Client: The target is ribonuclease VapC from Salinarimonas: METDGDLLDGTTAYLDANILIAFVERRHERLLGIVARARAGRISLVTSELTLAEVIVGPMRDGASELLSQYRELFSQPDLLDVAPVTRAVLERSGEIRAGDGVKLADAIHLATAEIAGCKVFLSSDRRIRPRAPMIRIGIEAVVDGR

The starting nanobody, numbered sequentially like the target, is: QVQLQESGGGLVQAGGSLTLSCAVSGLTSSINLVGWFRQAPGKEREFVAAIRWLYEKPYYTDSVKGRFTISRDNAKNTVFLQMNSLKPEDTAVYYCAAATRRSGRRLTGADDYDYWGQGTQVTVSS

Folding the sequences together gives this model.
């Protein structure tokens, strides 16, 4: 049964490292649609400067200079992807999340960043991620291909 | 409602400096972006600079990088545009604009900004 609409249109969505890897490296069709909608101004995409550190490890280790260049270009397009700084407020909030939920530091920083940036959706394939209401986690399978 | 009031425009010689101010009032809790746009005679309104409201990350169009600085004073809800090394081509009416989290998707797209000031004239003489 198809839903009455896409949960992403008109919202601000946070992308974790695995989602960005799926977009850049695996060219997942639903994520290509999300990016097209963001270019059209229908959704806002947010991630963290921490995410850059996570996604470039593999390309740097493997000497994959073309892939590394693709990530750098993606993170330099502020109309497409809002790359939020890791501020003291983010770090303090991440500590509160970790104290309550015991999540890994990187996950807590992503969750805190999404909260502070005002994201309504946390896009992640990790079902263990539990954003604080009213933010919800959705997986790629819940994303409808856009125009 | 959000209200924006620009100030600080005027006449300056090439190479000079001006600081524009944008006082932000009203329901400021929903603001995501505050930006500066400018419109020269016979031209479309164009993006100059923007700042993310909460974490204060600045962005600039290429032609002003290194010359202009956007900043925020949280205590006063005021956004500043410090303009140095001004050139005649910087002559324009400068507008302050604000976008909310629900509408502002692109920092450079004027259509994504919900609230606008009345503008302040900057004239750079050669």
């Amino acid at each position: 049964m198809e839903t009455d609409g896409d949960l992403l249109d008109g919202t601000t969505a946070y992308l974790d490292a695995n989602i960005l890897i799926a977009f850049v490296e695996r060219r997942h069709e639903r994520l290509l649609g999300i990016v097209a909608r963001a270019r059209a101004g229908r959704i806002s995409l947010v991630t963290s400067e921490l995410t850059l550190a996570e996604v470039i490890v593999g390309p740097m280790r493997d000497g994959a200079s073309e892939l590394l260049s693709q990530y750098r270009e993606l993170f330099s397009q502020p109309d497409l992807l809002d790359v939020a700084p890791v501020t003291r407020a983010v770090l303090e909030r991440s500590g509160e999340i970790r104290a309550g939920d015991g999540v890994k530091l990187a996950d807590a920083i992503h969750l805190a960043t999404a909260e502070i940036a005002g994201c309504k959706v946390f896009l992640s394939s990790d079902r263990r991620i539990r954003p604080r209401a009213p933010m919800i986690r959705i997986g790629i399978e819940a994303v409808v291909d856009g125009r | 409602q959000v209200q924006l009031q620009e100030s600080g425009g005027g006449l300056v010689q090439a190479g000079g400096s001006l600081t524009l101010s944008c006082a932000v009032s009203g329901l400021t809790s929903s603001i995501n972006l505050v930006g500066w746009f400018r419109q020269a005679p016979g031209k479309e309104r164009e993006f100059v600079a923007a700042i993310r409201w909460l974490y204060e990350k600045p962005y600039y169009t290429d032609s002003v990088k290194g010359r202009f600085t956007i900043s925020r004073d949280n205590a006063k809800n005021t956004v500043f545009l410090q303009m140095n090394s001004l050139k005649p081509e910087d002559t324009a009416v400068y507008y302050c604009a604000a976008a909310t989290r629900r509408s502002g998707r692109r920092l450079t797209g004027a259509d994504d900004y919900d609230y606008w000031g009345q503008g302040t004239q900057v004239t750079v003489s050669s």

Consultant: Every structure and change in binding here is a computed prediction, unconfirmed by measurement.

Client: What happens in the first round, with L54F and Y55R in the nanobody's CDR2?

Consultant: L54 grazes target I116, while Y55 hydrogen-bonds to target D82 and rests against A84 and P85. The pair is predicted to be strongly deleterious, and no reliable binding pose emerges. Losing the aromatic ring at 55 may be the problem, though the bulkier residue at 54 could also matter. The starting design remains the running best.

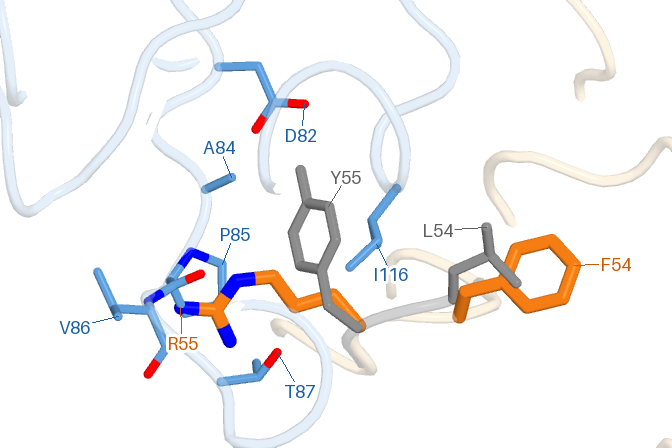
Y55R and L54F overlaid on the earlier pose near target D82, A84, P85 and I116, with old side chains gray, new ones orange and target residues blue. Each close-up shows one of several predicted models, with close polar atoms joined by dashes; a bond that most other predictions lack is treated as absent in the text.

Client: What about R102G, S103R and R105N in CDR3?

Consultant: R102 brushes target G10, S103 has no lasting contact, and R105 lies against target G41. The modelled interaction gets much stronger, making this the running best. G102 and the unchanged G104 now hydrogen-bond through their backbones to target S44. N105 sits against target S44 and D79 and bonds to the backbone of L45 and L80. R103 only skims target G41 and S44, and R106 loses its packing against target D79. Smaller residues at 102 and 105 probably let the loop settle along the target's strand, but no single mutation can be credited.

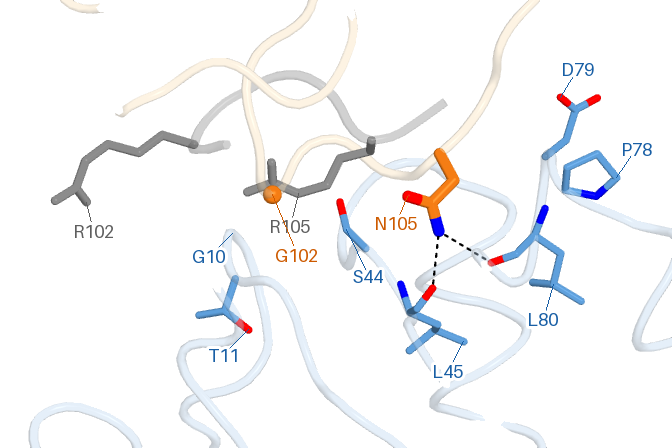
R105N and R102G beside target G10, S44, L45, D79 and L80.

Client: And adding Y55F and T108S?

Consultant: Y55 bonds to target D82 and packs against D82, A84, P85 and A117; T108 grazes target D79. This round is expected to help, and both mutations carry forward. F55 gives up the hydrogen bond but contacts a wider target patch: A84, P85, T87, V90, T113, I116 and A117. S108 makes no persistent contact. Without its hydroxyl, the ring plausibly suits this largely nonpolar surface better, although the two effects are not separated.

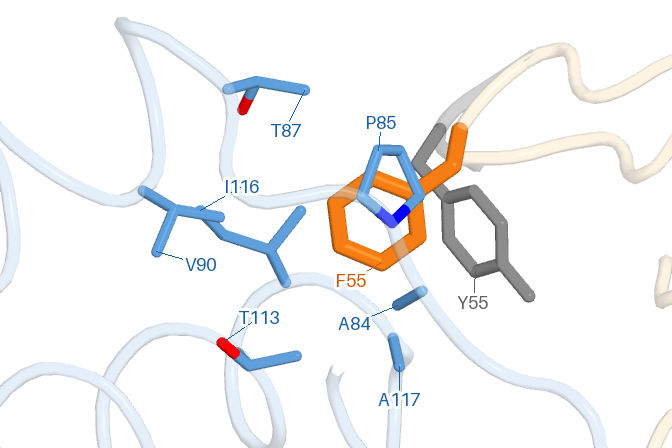
Y55F among target A84, P85, V90, T113, I116 and A117.

Client: How do N32F, F55L, R101K and L107A fare?

Consultant: N32 brushes target S44, and F55 covers the nonpolar patch. R101 lightly touches target G10, T12, S44, A117 and G118, while L107 rests on target P78 and bonds through its backbone to D79. The combination is predicted to weaken binding greatly and is dropped. It has no dependable pose, perhaps because shrinking both 55 and 107 removes too much hydrophobic packing.

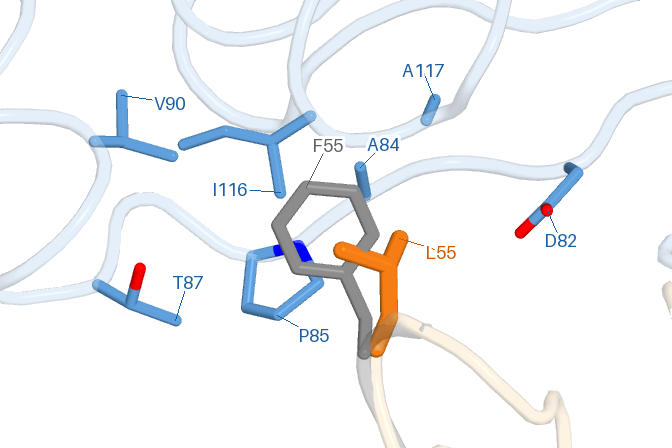
F55L overlaid on the earlier pose, with target A84, P85, V90, I116 and A117.

Client: Suppose F55L comes with L54F and R103S.

Consultant: L54 leans on target A117, next to F55 on its patch, and the R103 backbone bonds to target S44. This variant is expected to be a much weaker binder, so the running best stands. It cannot be placed with confidence. Sharing F55L with the previous round suggests that leucine replaces the broad ring poorly, though neither round isolates it.

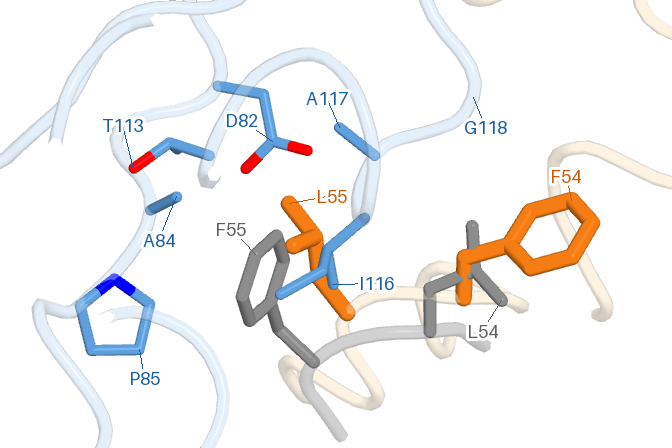
F55L and L54F near target A84, P85, I116 and A117.

Client: What do T28I, L54N, K57S and L107I do?

Consultant: T28 has no stable contact, L54 rests on target A117, and K57 bonds to the backbone of target V83. L107 meets target P78 and D79. The set is predicted to be beneficial and becomes the running best. N54 packs against target I116 and A117 and hydrogen-bonds to their backbones, so a small amide may suit that helix end better than leucine. S57 just grazes target P85, and F55 loses target T87. I107 keeps the leucine's contacts, and I28 stays uninvolved. The new bonds are a plausible explanation, but the four mutations share the credit.

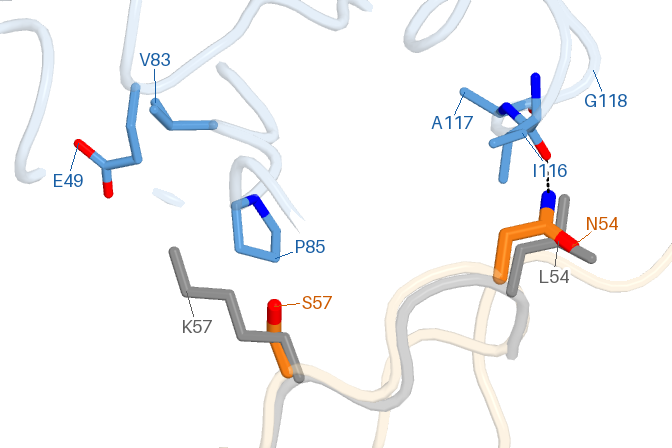
L54N and K57S with target V83, P85, I116 and A117.

Client: How about F55Y, G102N, G104T and N105I?

Consultant: F55 occupies the nonpolar patch. The G102 and G104 backbones bond to target S44, G104 also pairs with the backbone of target I43, and N105 bonds to target L45 and L80. These mutations are expected to hurt badly and are not kept. No trustworthy pose results. Isoleucine cannot make the amide's hydrogen bonds, and replacing the glycines may crowd the loop.

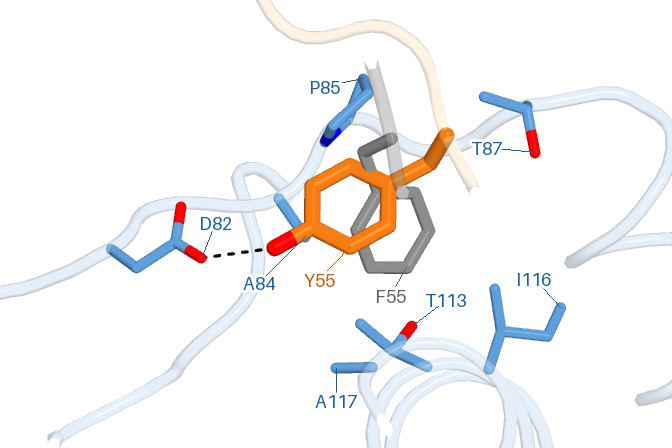
F55Y beside target D82, A84, P85 and I116.

Client: And F55V, S57V, N105H and R106K?

Consultant: F55 and N105 hold those same contacts, S57 skims target P85, and R106 bonds to the backbone of target R39. The modelled interaction gets far weaker, leaving the running best unchanged. The pose is uncertain, but valine probably covers too little of the patch, and histidine may not match asparagine's bonding geometry.

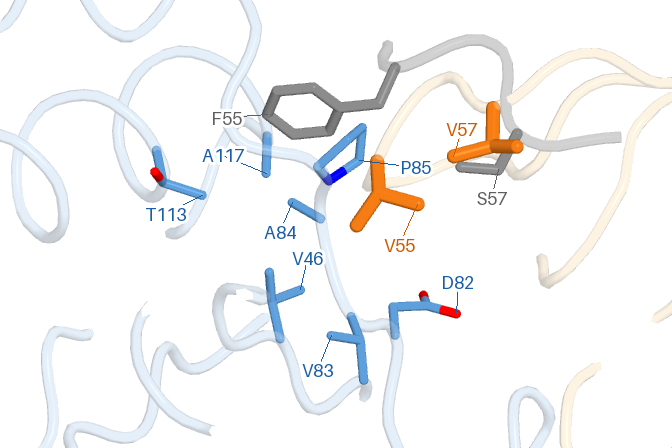
F55V and S57V near target V83, A84, P85 and A117.

Client: What follows from S57K, G102R, R103S and N105R?

Consultant: S57 lightly meets target P85, the G102 and R103 backbones bond to target S44, and N105 bridges target L45 and L80. The round is predicted to be highly deleterious and is set aside. K57 regains its bond to target V83, and Y59 gains one to target D82. However, R105 loses the bridge, and R102 approaches the likewise positive target K120. R52 and N54 also lose bonds to target P78 and A117, respectively. Lost bonds and repulsion likely outweigh the gains.

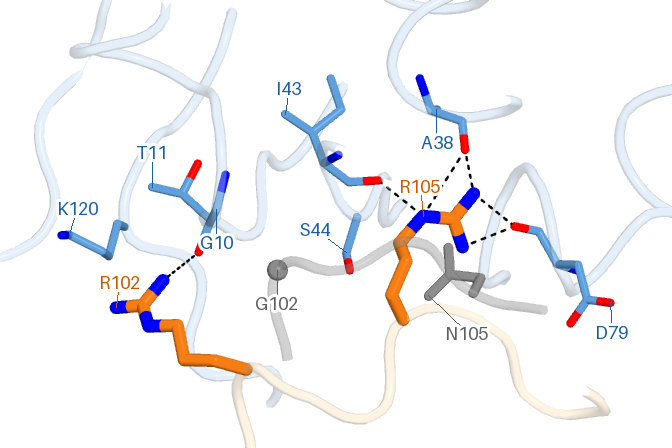
N105R and G102R with target G10, S44, D79 and K120.

Client: What about A99I and G109K?

Consultant: Neither original residue consistently touches the target. The pair is predicted to weaken binding sharply and is discarded. K109 brushes target D79, and R106 and S108 gain contacts there too, but N54 loses target A117 and G102 loses its bond to target S44. The mutations may shift the loops indirectly; their own contacts do not explain so large a change.

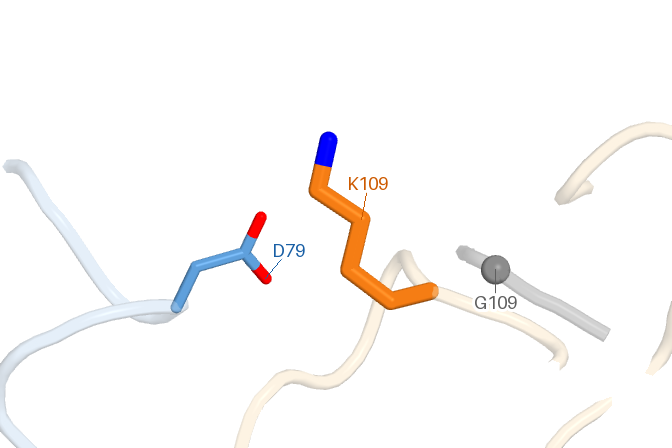
G109K beside target D79.

Client: How does the design respond to L33R, F55Y, G102R and N105R?

Consultant: L33 has no regular partner, F55 sits on the nonpolar patch, G102 bonds to target S44, and N105 links target L45 and L80. A far weaker binder is expected, and the running best stays. With no credible pose, I can only suggest that restoring both arginines undoes the close fit of CDR3.

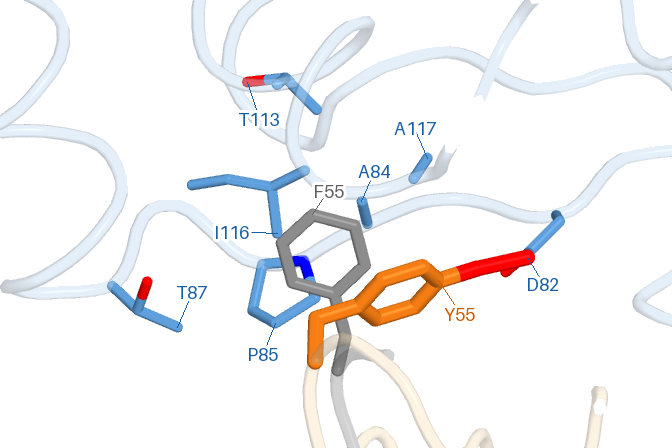
F55Y with target D82, A84, P85, T113 and A117.

Client: What if G102R and R103G swap those two neighbors?

Consultant: Both currently bond to target S44 through their backbones. The swap is expected to hurt and is not adopted. Both new residues merely graze target G41, and N54 loses its packing against target A117. Glycine's exact position seems to matter, since moving it one step does not preserve the bonds.

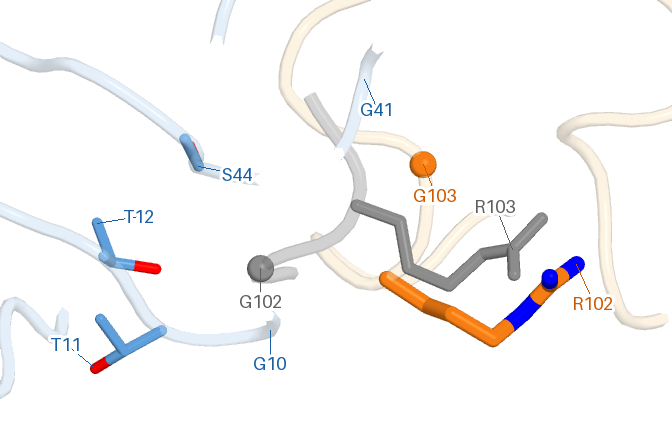
G102R and R103G near target G10, G41 and S44.

Client: And R101G with R106D?

Consultant: R101 lies against target G118, and R106 bonds to the backbone of target R39. The modelled interaction becomes much weaker, so neither carries forward. No reliable pose is found. Glycine removes the side chain at 101, and aspartate may be repelled by nearby target D79, but either explanation is tentative.

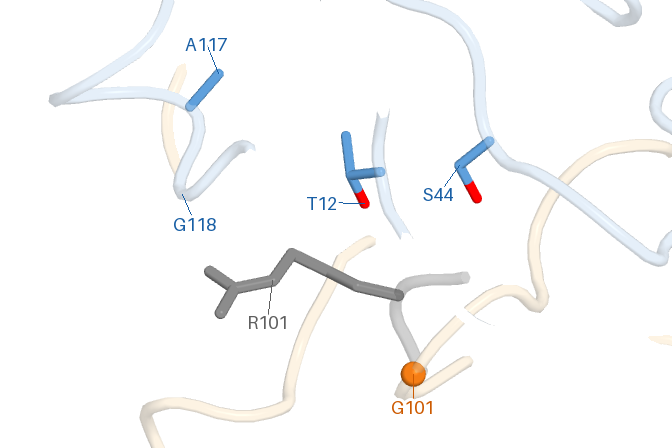
R101G overlaid on the earlier pose, with target T12, S44, A117 and G118.

Client: What is the prediction for N54L and G102R?

Consultant: N54 bonds to the backbone of target I116 and A117, and G102 to target S44. Together these reversions are predicted to be severely deleterious, and the running best holds. The binding mode is unresolved. Leucine's side chain cannot hydrogen-bond and arginine may disturb CDR3, so both loops could be losing their hold.

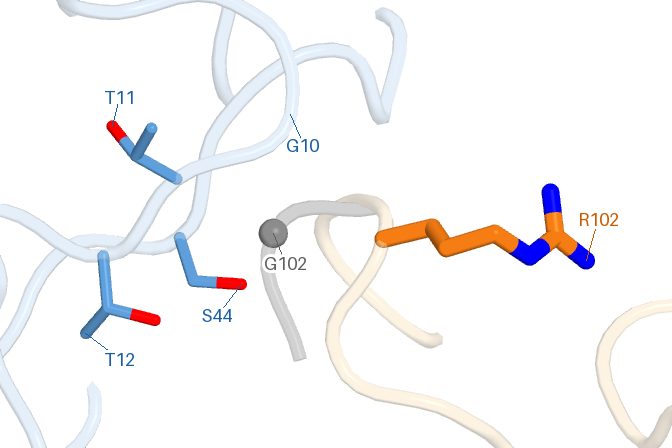
G102R beside target G10, T11, T12 and S44.

Client: How about R101S and N105V?

Consultant: R101 contacts target G118; N105 nestles against target S44 and D79 while bonding to L45 and L80. This pair is expected to hurt greatly and is left behind. S101 has no lasting contact, and V105 offers only a backbone bond to target S44. Y59, R103 and S108 pick up contacts, but R52 and N54 lose their bonds to target P78 and A117. Losing the amide at 105 is a likely contributor, consistent with the other replacements there.

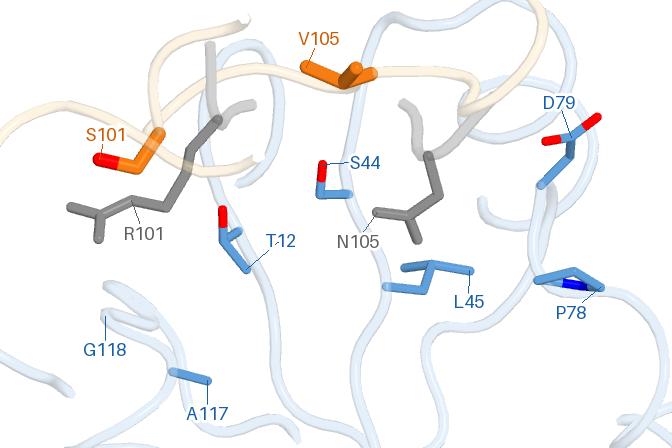
N105V and R101S with target S44, L45, D79 and G118.

Client: What comes of E56G, S57T, G102R and I107L?

Consultant: E56 has no persistent contact, S57 brushes target P85, G102 bonds to target S44, and I107 meets target P78 and D79. Binding is predicted to weaken markedly, so the running best is retained. Contacts at 56, 57 and 107 are unchanged, while R102 only skims target G10 and G41. R101 gains a backbone bond to target S44, but R103, G104 and R106 lose bonds to target S44, I43 and R39, respectively. That points toward G102R rearranging the loop, without isolating it.

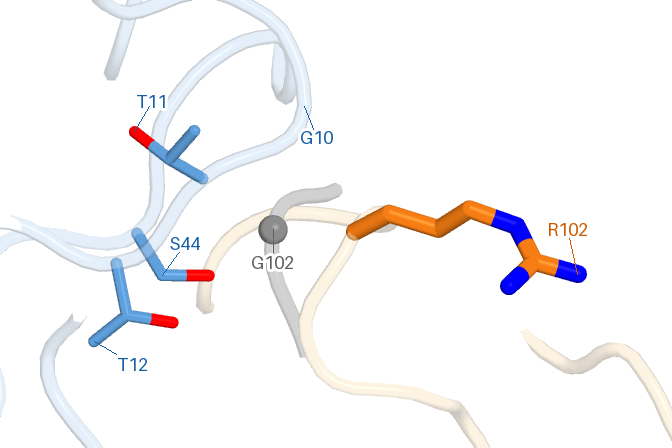
G102R near target G10, T11, T12 and S44.

Client: And G104T with I107M?

Consultant: The G104 backbone bonds to target I43 and S44, while I107 rests on target P78 and bonds through its backbone to D79. The variant is expected to be a much weaker binder and is not kept. M107 preserves those contacts. T104 presses against target G41 and keeps the S44 bond but loses I43, and G102 and R103 both let go of target S44. A branched side chain at 104 probably distorts this closely fitted stretch.

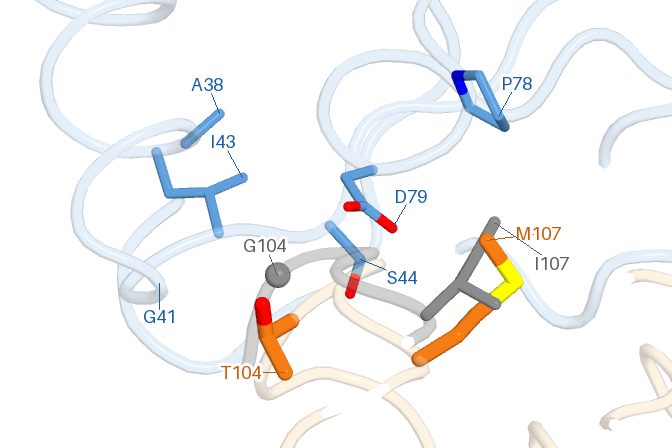
G104T and I107M with target G41, I43, S44, P78 and D79.

Client: Which design is best overall?

Consultant: The one from round six, which has a confidently modelled interface and is predicted to bind far more strongly than the start. It carries T28I, L54N, Y55F, K57S, R102G, S103R, R105N, L107I and T108S: QVQLQESGGGLVQAGGSLTLSCAVSGLISSINLVGWFRQAPGKEREFVAAIRWNFESPYYTDSVKGRFTISRDNAKNTVFLQMNSLKPEDTAVYYCAAATRGRGNRISGADDYDYWGQGTQVTVSS

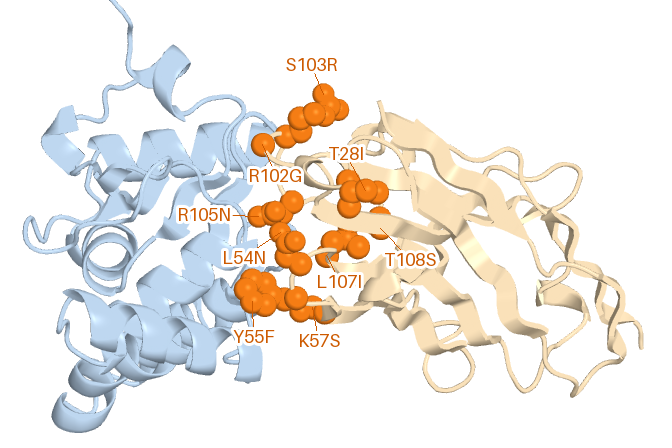
The whole final complex, with the target pale blue, the nanobody pale orange and side chains that differ from the start as orange spheres.

Client: So what does this target want from a binder?

Consultant: In CDR2, the predictions favor phenylalanine at 55 on the nonpolar patch around target A84, P85 and I116, and asparagine at 54 to bond with the helix backbone. Nanobody R52 adds a salt bridge to target D82, and Y59 rests on target P78.

In CDR3, they favor glycines at 102 and 104, letting the backbone bond to target I43 and S44, and asparagine at 105 to bridge target L45 and L80. Arginines at 101 and 106 flank this stretch, and a sizeable aliphatic residue at 107 covers target P78.

They disfavor a smaller or charged residue at 55, added bulk at 102 or 104, and loss of the amide at 105. Because every round combines mutations, these preferences remain inferences.